Mutating a helical minibinder against a DUF1579 protein

The target is a DUF1579 domain-containing protein from Cytophagales, and the sequence used here may represent a single domain of it. The binding site spreads across several β-strands and their connecting loops.

Target sequence: MKNVKLTLLLTLIMTVTVIATNAQTQANPCDSDKVHEFDFWIGEWDVYKFGTDTLVGHNIITAVAGGCALTENWTGGGSIGNSINKYNFAKGKWQQMWVDNSGATLLIEGGYEDGKMIMENEQPRRDGKGKVKNKITWYNNSDGTVRQFWQQSIDGGKTWVVAFDGHYKKVKGSQ

The starting binder, 68 residues long: SEERLEELREEILDRMGRFISQVSGKELSPEEGRRVAAEMSPEEILKFLNELNIPPSPQLFEYLELAR

All structures and outcomes are computed, and none has been tested by experiment.

In the starting model, the binder's first helix lies against target Ile154 and Val161, and its Glu11 forms a salt bridge with target Lys49. Binder residues 50 to 53 meet the target segment from Gln123 to Asp127. The following loop and fourth helix reach target Trp150, Phe164, Trp74 and the loops around Gly77 and Ser102. Each candidate is made from, and compared with, the best design so far, called the parent. Mutations always refer to the binder.

The first candidate, R15L/P58W, is expected to be a weaker binder than the parent. In the first helix, Leu15 still rests on target Val161 but cannot make the hydrogen bonds that arginine donates to the backbone of Val162 and Ala163. In the fourth helix, Trp58 keeps target Phe164 but trades proline's contact with Trp74 for Val56. Either mutation could be responsible.

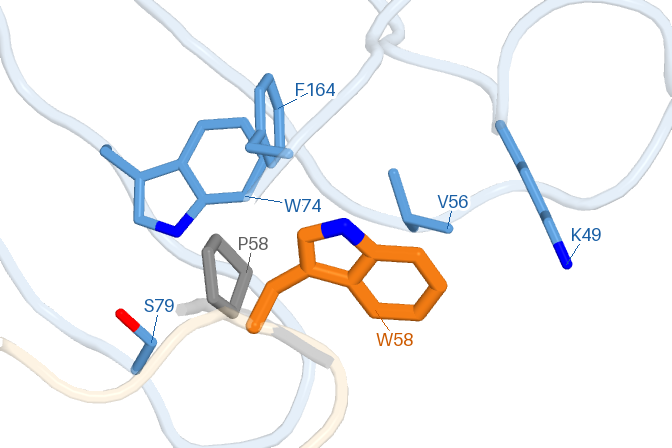
P58W near target Val56, Trp74 and Phe164, with the old side chain in gray, the new one in orange and target residues in blue. The close-ups each come from a single predicted structure, whose polar contacts are dashed; the text follows the consensus of the predictions, so the two can differ.

With E7Q, predicted binding is essentially unchanged. Glu7, in the first helix, only grazes target Lys49, and glutamine has no persistent partner, so this peripheral charge seems to contribute little. The parent is retained.

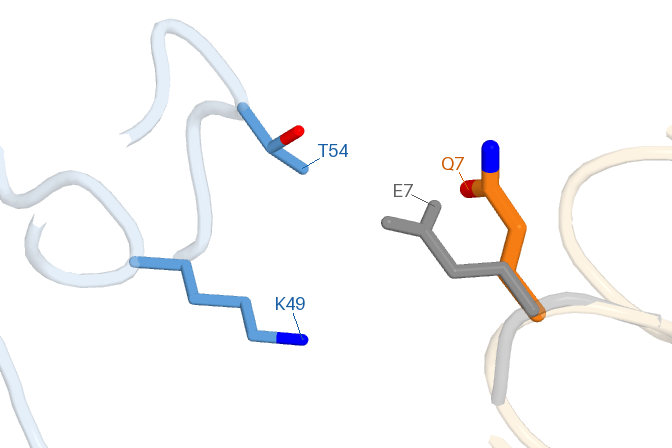
E7Q beside target Lys49 and Thr54.

E62Q is expected to give a weaker binder. Glu62, in the fourth helix, lies against target Gly77, and their backbones share a hydrogen bond. Glutamine keeps the packing but bonds instead to the backbone of target Val56. Its amide can donate hydrogen bonds, unlike a carboxylate, and may draw the helix into a less favorable position.

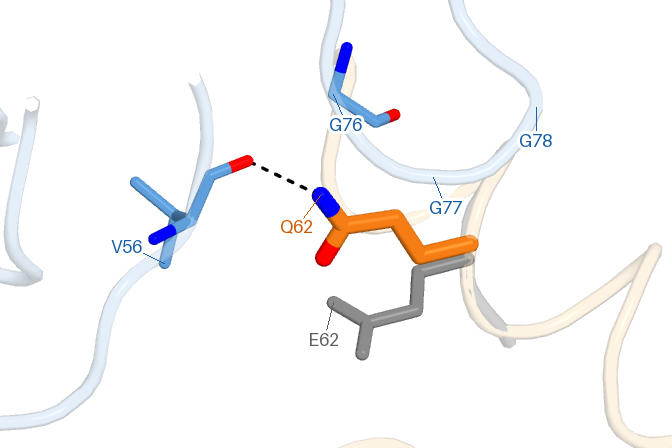
E62Q with target Val56, Gly76, Gly77 and Gly78.

For L52F/Q59L, the expectation is a far weaker binder. In the parent, Leu52 of the third helix packs against target Arg125, while Gln59 of the fourth skims Ala163, Phe164 and Asp165. The candidate cannot be placed reliably on the target. A rigid ring might crowd Arg125, but its effect cannot be separated from that of Leu59.

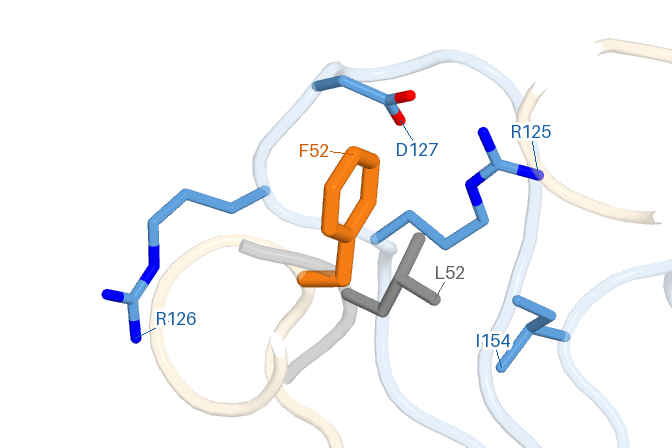
L52F near target Arg125, Arg126, Asp127 and Ile154.

Q59E/E62D is also expected to be a weaker binder. Glu59 comes near target Lys49 without forming a salt bridge. Asp62, a carbon shorter than glutamate, loses the backbone hydrogen bond to target Gly77 and now scarcely reaches it. The shortening is a plausible cause, though this pair does not isolate it.

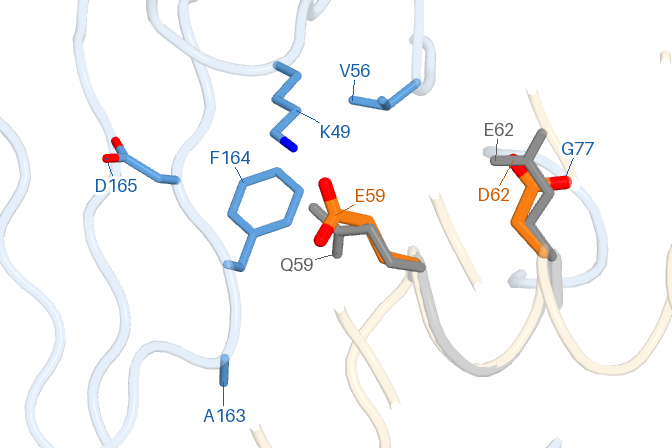
Q59E/E62D with target Lys49, Val56, Gly77 and Phe164.

The triple mutant S57Y/Q59M/F61L is predicted to bind more weakly. In the binder's loop, Tyr57 exchanges serine's hydrogen bond to the backbone of target Ala163 for one to Gln152, while Met59 finds no lasting contact. Phe61, in the fourth helix, spreads across target Gly78, Ser79 and Asp100 to Ser102, whereas leucine merely brushes Gly77 and Gly78. Binder Pro58 also leaves target Trp74 and Phe164. The fourth helix seems to lose its seating, although no single mutation can be blamed.

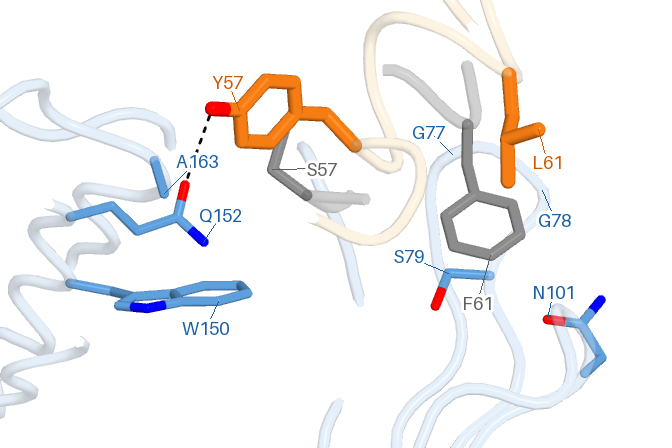
F61L and S57Y with target Gly78, Ser79, Asn101, Gln152 and Ala163.

F61Y is expected to bind about as well as the parent, which stays in place. Tyrosine preserves most of the ring's packing and adds hydrogen bonds to target Asn101 and Ser102. These bring no net gain, perhaps because such exposed polar groups are already well satisfied by water.

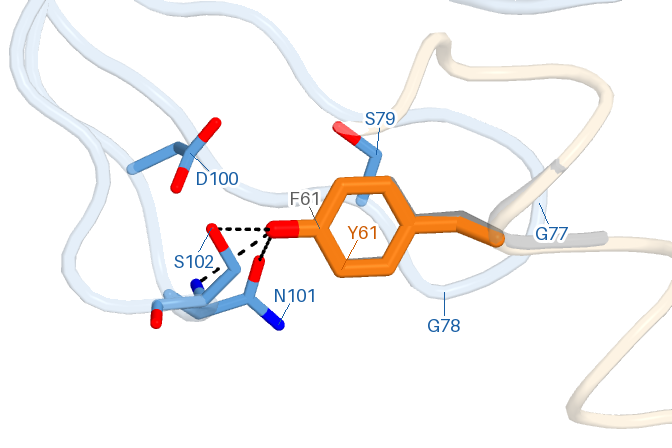
F61Y against target Gly78, Ser79, Asp100, Asn101 and Ser102.

A far weaker binder is expected from F19I/E51D/I54Y. In the parent, Phe19 of the first helix covers target Gln152, Ile154 and Val161, Glu51 pairs its backbone with those of Arg126 and Asp127, and Ile54 lightly touches Val132, Gln152 and Ile154. The candidate has no dependable binding position. Removing one ring and inserting another nearby may spoil the fit, but the individual effects are unknown.

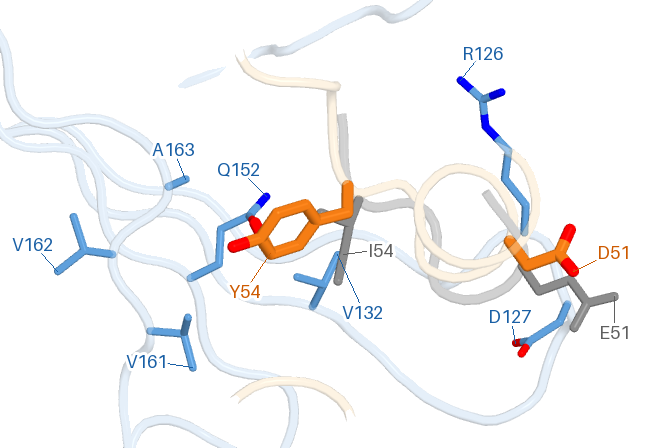
E51D and I54Y near target Arg126, Asp127, Val132 and Gln152.

Q22F leaves expected binding much the same and is not adopted. Gln22, in the first helix, hydrogen-bonds to target Thr159 and the backbone of Ile154. Phenylalanine gives up these bonds and packs on Ile154 and Asp155, suggesting that nonpolar contact can substitute for polar bonding here.

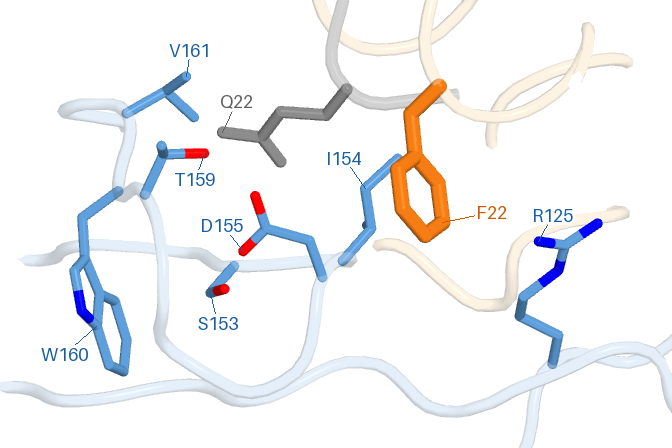
Q22F with target Ile154, Asp155, Thr159 and Val161.

R15Q is expected to be a stronger binder and becomes the parent. Glutamine keeps arginine's packing on target Val161 and its hydrogen bond to the Val162 backbone, but loses contact with Ala163. Binder Ser57 also loses its bond to that residue, so the contacts alone do not explain the gain. A shorter, neutral hydrogen-bond donor may cost less to immobilize and strip of water against this strand. The earlier Leu15 could offer no such side-chain bond.

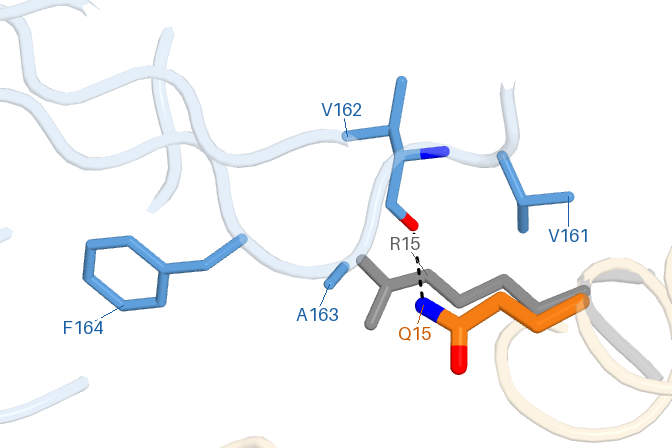
R15Q along target Val161, Val162, Ala163 and Phe164.

K26G/L60M, made on this new parent, is expected to be a stronger binder still, and both mutations are carried forward. Gly26, in the loop after the first helix, gives up lysine's salt bridge with target Asp155. Position 60, in the fourth helix, has no regular target contact before or after. Elsewhere, binder Gln22 gains a hydrogen bond to the backbone of target Thr159, Ile54 settles on Ile154, and the Pro55 backbone bonds to Gln152, while other contacts lapse, including the backbone bond from Glu62 to Gly77. The benefit is probably indirect, through loop flexibility or the binder's own packing.

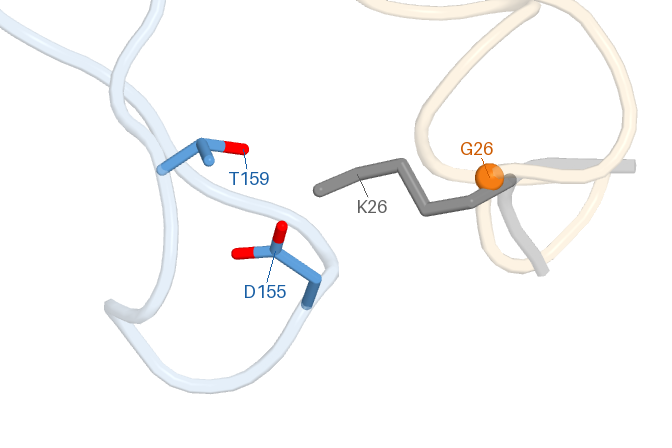
K26G near target Asp155 and Thr159.

E62D on its own is expected to yield a weaker binder. Aspartate hydrogen-bonds to the backbone of target Gly78 but loses glutamate's packing on Gly77. Since glutamine also fares worse despite keeping that packing, position 62 appears to need both glutamate's length and its carboxylate.

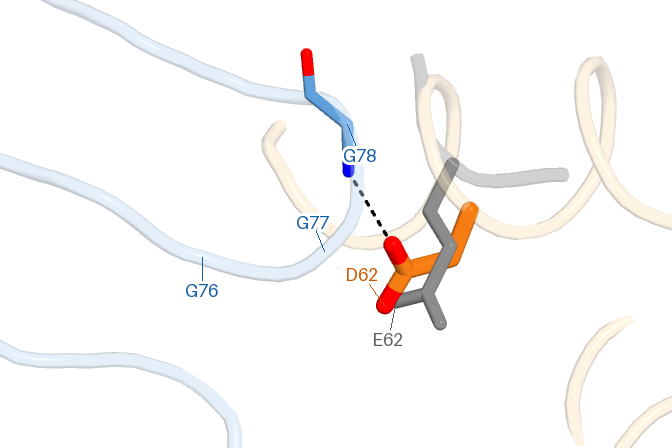
E62D beside target Gly76, Gly77 and Gly78.

F19Y/L28I/P56E is expected to be a stronger binder and replaces the parent. Tyr19 keeps an aromatic ring on target Ile154 and Val161 and turns the packing against Gln152 into a hydrogen bond. Loop position 28 remains clear of the target. In the loop before the fourth helix, Glu56 loses proline's packing on target Ser102 and only skirts Asp100, Ser102 and Trp150. The tyrosine offers the most direct explanation, but it is never tested alone.

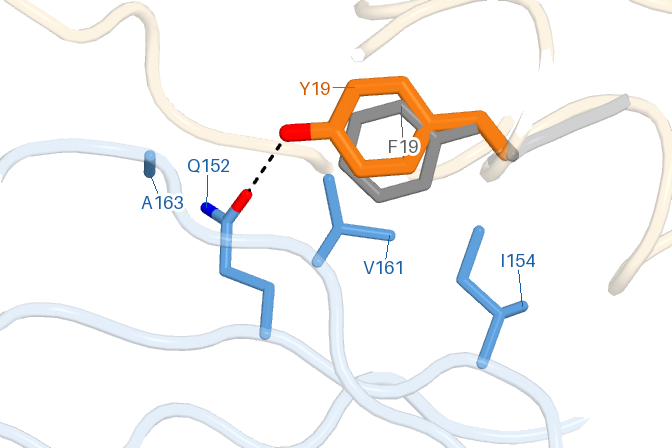
F19Y with target Gln152, Ile154, Val161 and Ala163.

No appreciable change in binding is predicted for R18S/Q59R, so the parent stands. Ser18, in the first helix, still contacts target Val161, suggesting that arginine's length is unnecessary. Arg59 keeps glutamine's present contact with target Phe164 and adds Val56, but brings a positive charge close to Lys49. Packing and repulsion may cancel.

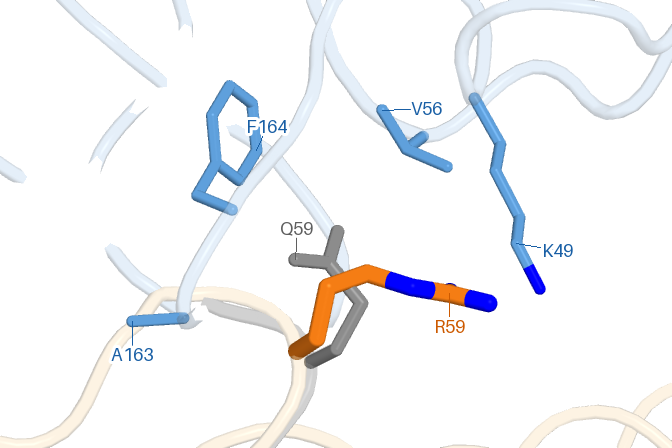
Q59R with target Lys49, Val56, Ala163 and Phe164.

Y19D/L52V is expected to be a far weaker binder. No trustworthy arrangement of the complex emerges, so the explanation rests on the parent. Aspartate would replace the ring on the hydrophobic target residues Ile154 and Val161 with a small charged group. Valine is shorter than leucine and less suited to a helix, and might fall short of target Arg125. Either could be damaging.

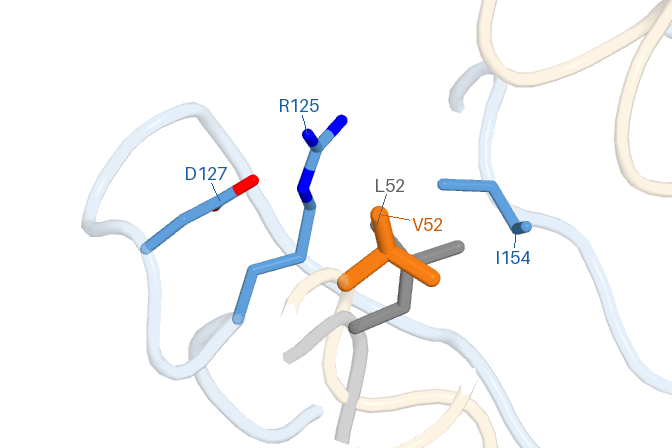
L52V, superimposed on the parent's pose, near target Arg125, Asp127 and Ile154.

The best design overall carries R15Q/F19Y/K26G/L28I/P56E/L60M. It is expected to be a far stronger binder than the starting design, and its interface is modelled with confidence.

Final sequence: SEERLEELREEILDQMGRYISQVSGGEISPEEGRRVAAEMSPEEILKFLNELNIPESPQMFEYLELAR

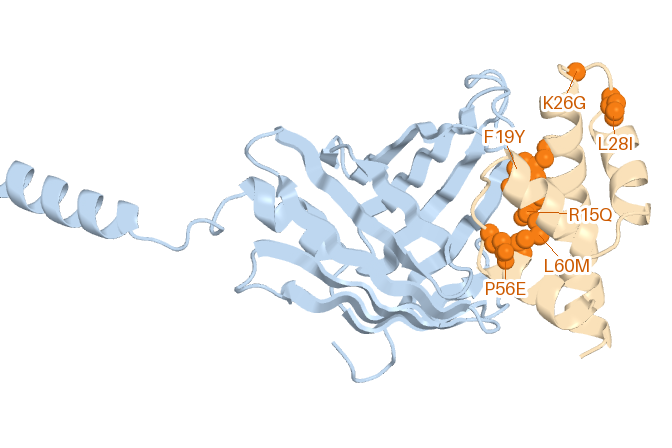
The final complex, with the target in pale blue, the binder in pale orange and side chains that differ from the start as orange spheres.

In the binder's first helix, the predictions favor glutamine at 15, bonding to the backbone of target Val162, and an aromatic ring at 19 over Ile154 and Val161, with tyrosine also reaching Gln152. Further along, they favor leucine at 52 against target Arg125, compact proline at 58 on Trp74 and Phe164, phenylalanine or tyrosine at 61 across Gly78 and Ser102, and glutamate at 62 on Gly77. The support for 19, 52 and 58, and for needing a ring at 61, comes from combined mutations and is less certain. Binder Glu11, Asn53 and Pro55 hold target Lys49, the Gln123 to Arg126 segment and Trp150, respectively, but are never varied.

Positions 7, 18, 22 and 59 appear more tolerant, and the salt bridge from 26 seems dispensable. The predictions argue against glutamine or aspartate at 62 and, more tentatively, against removing the rings at 19 and 61 or changing the shape of Leu52. They favor side chains that fit the target's strands and loops closely, since an added hydrogen bond does not by itself ensure stronger predicted binding.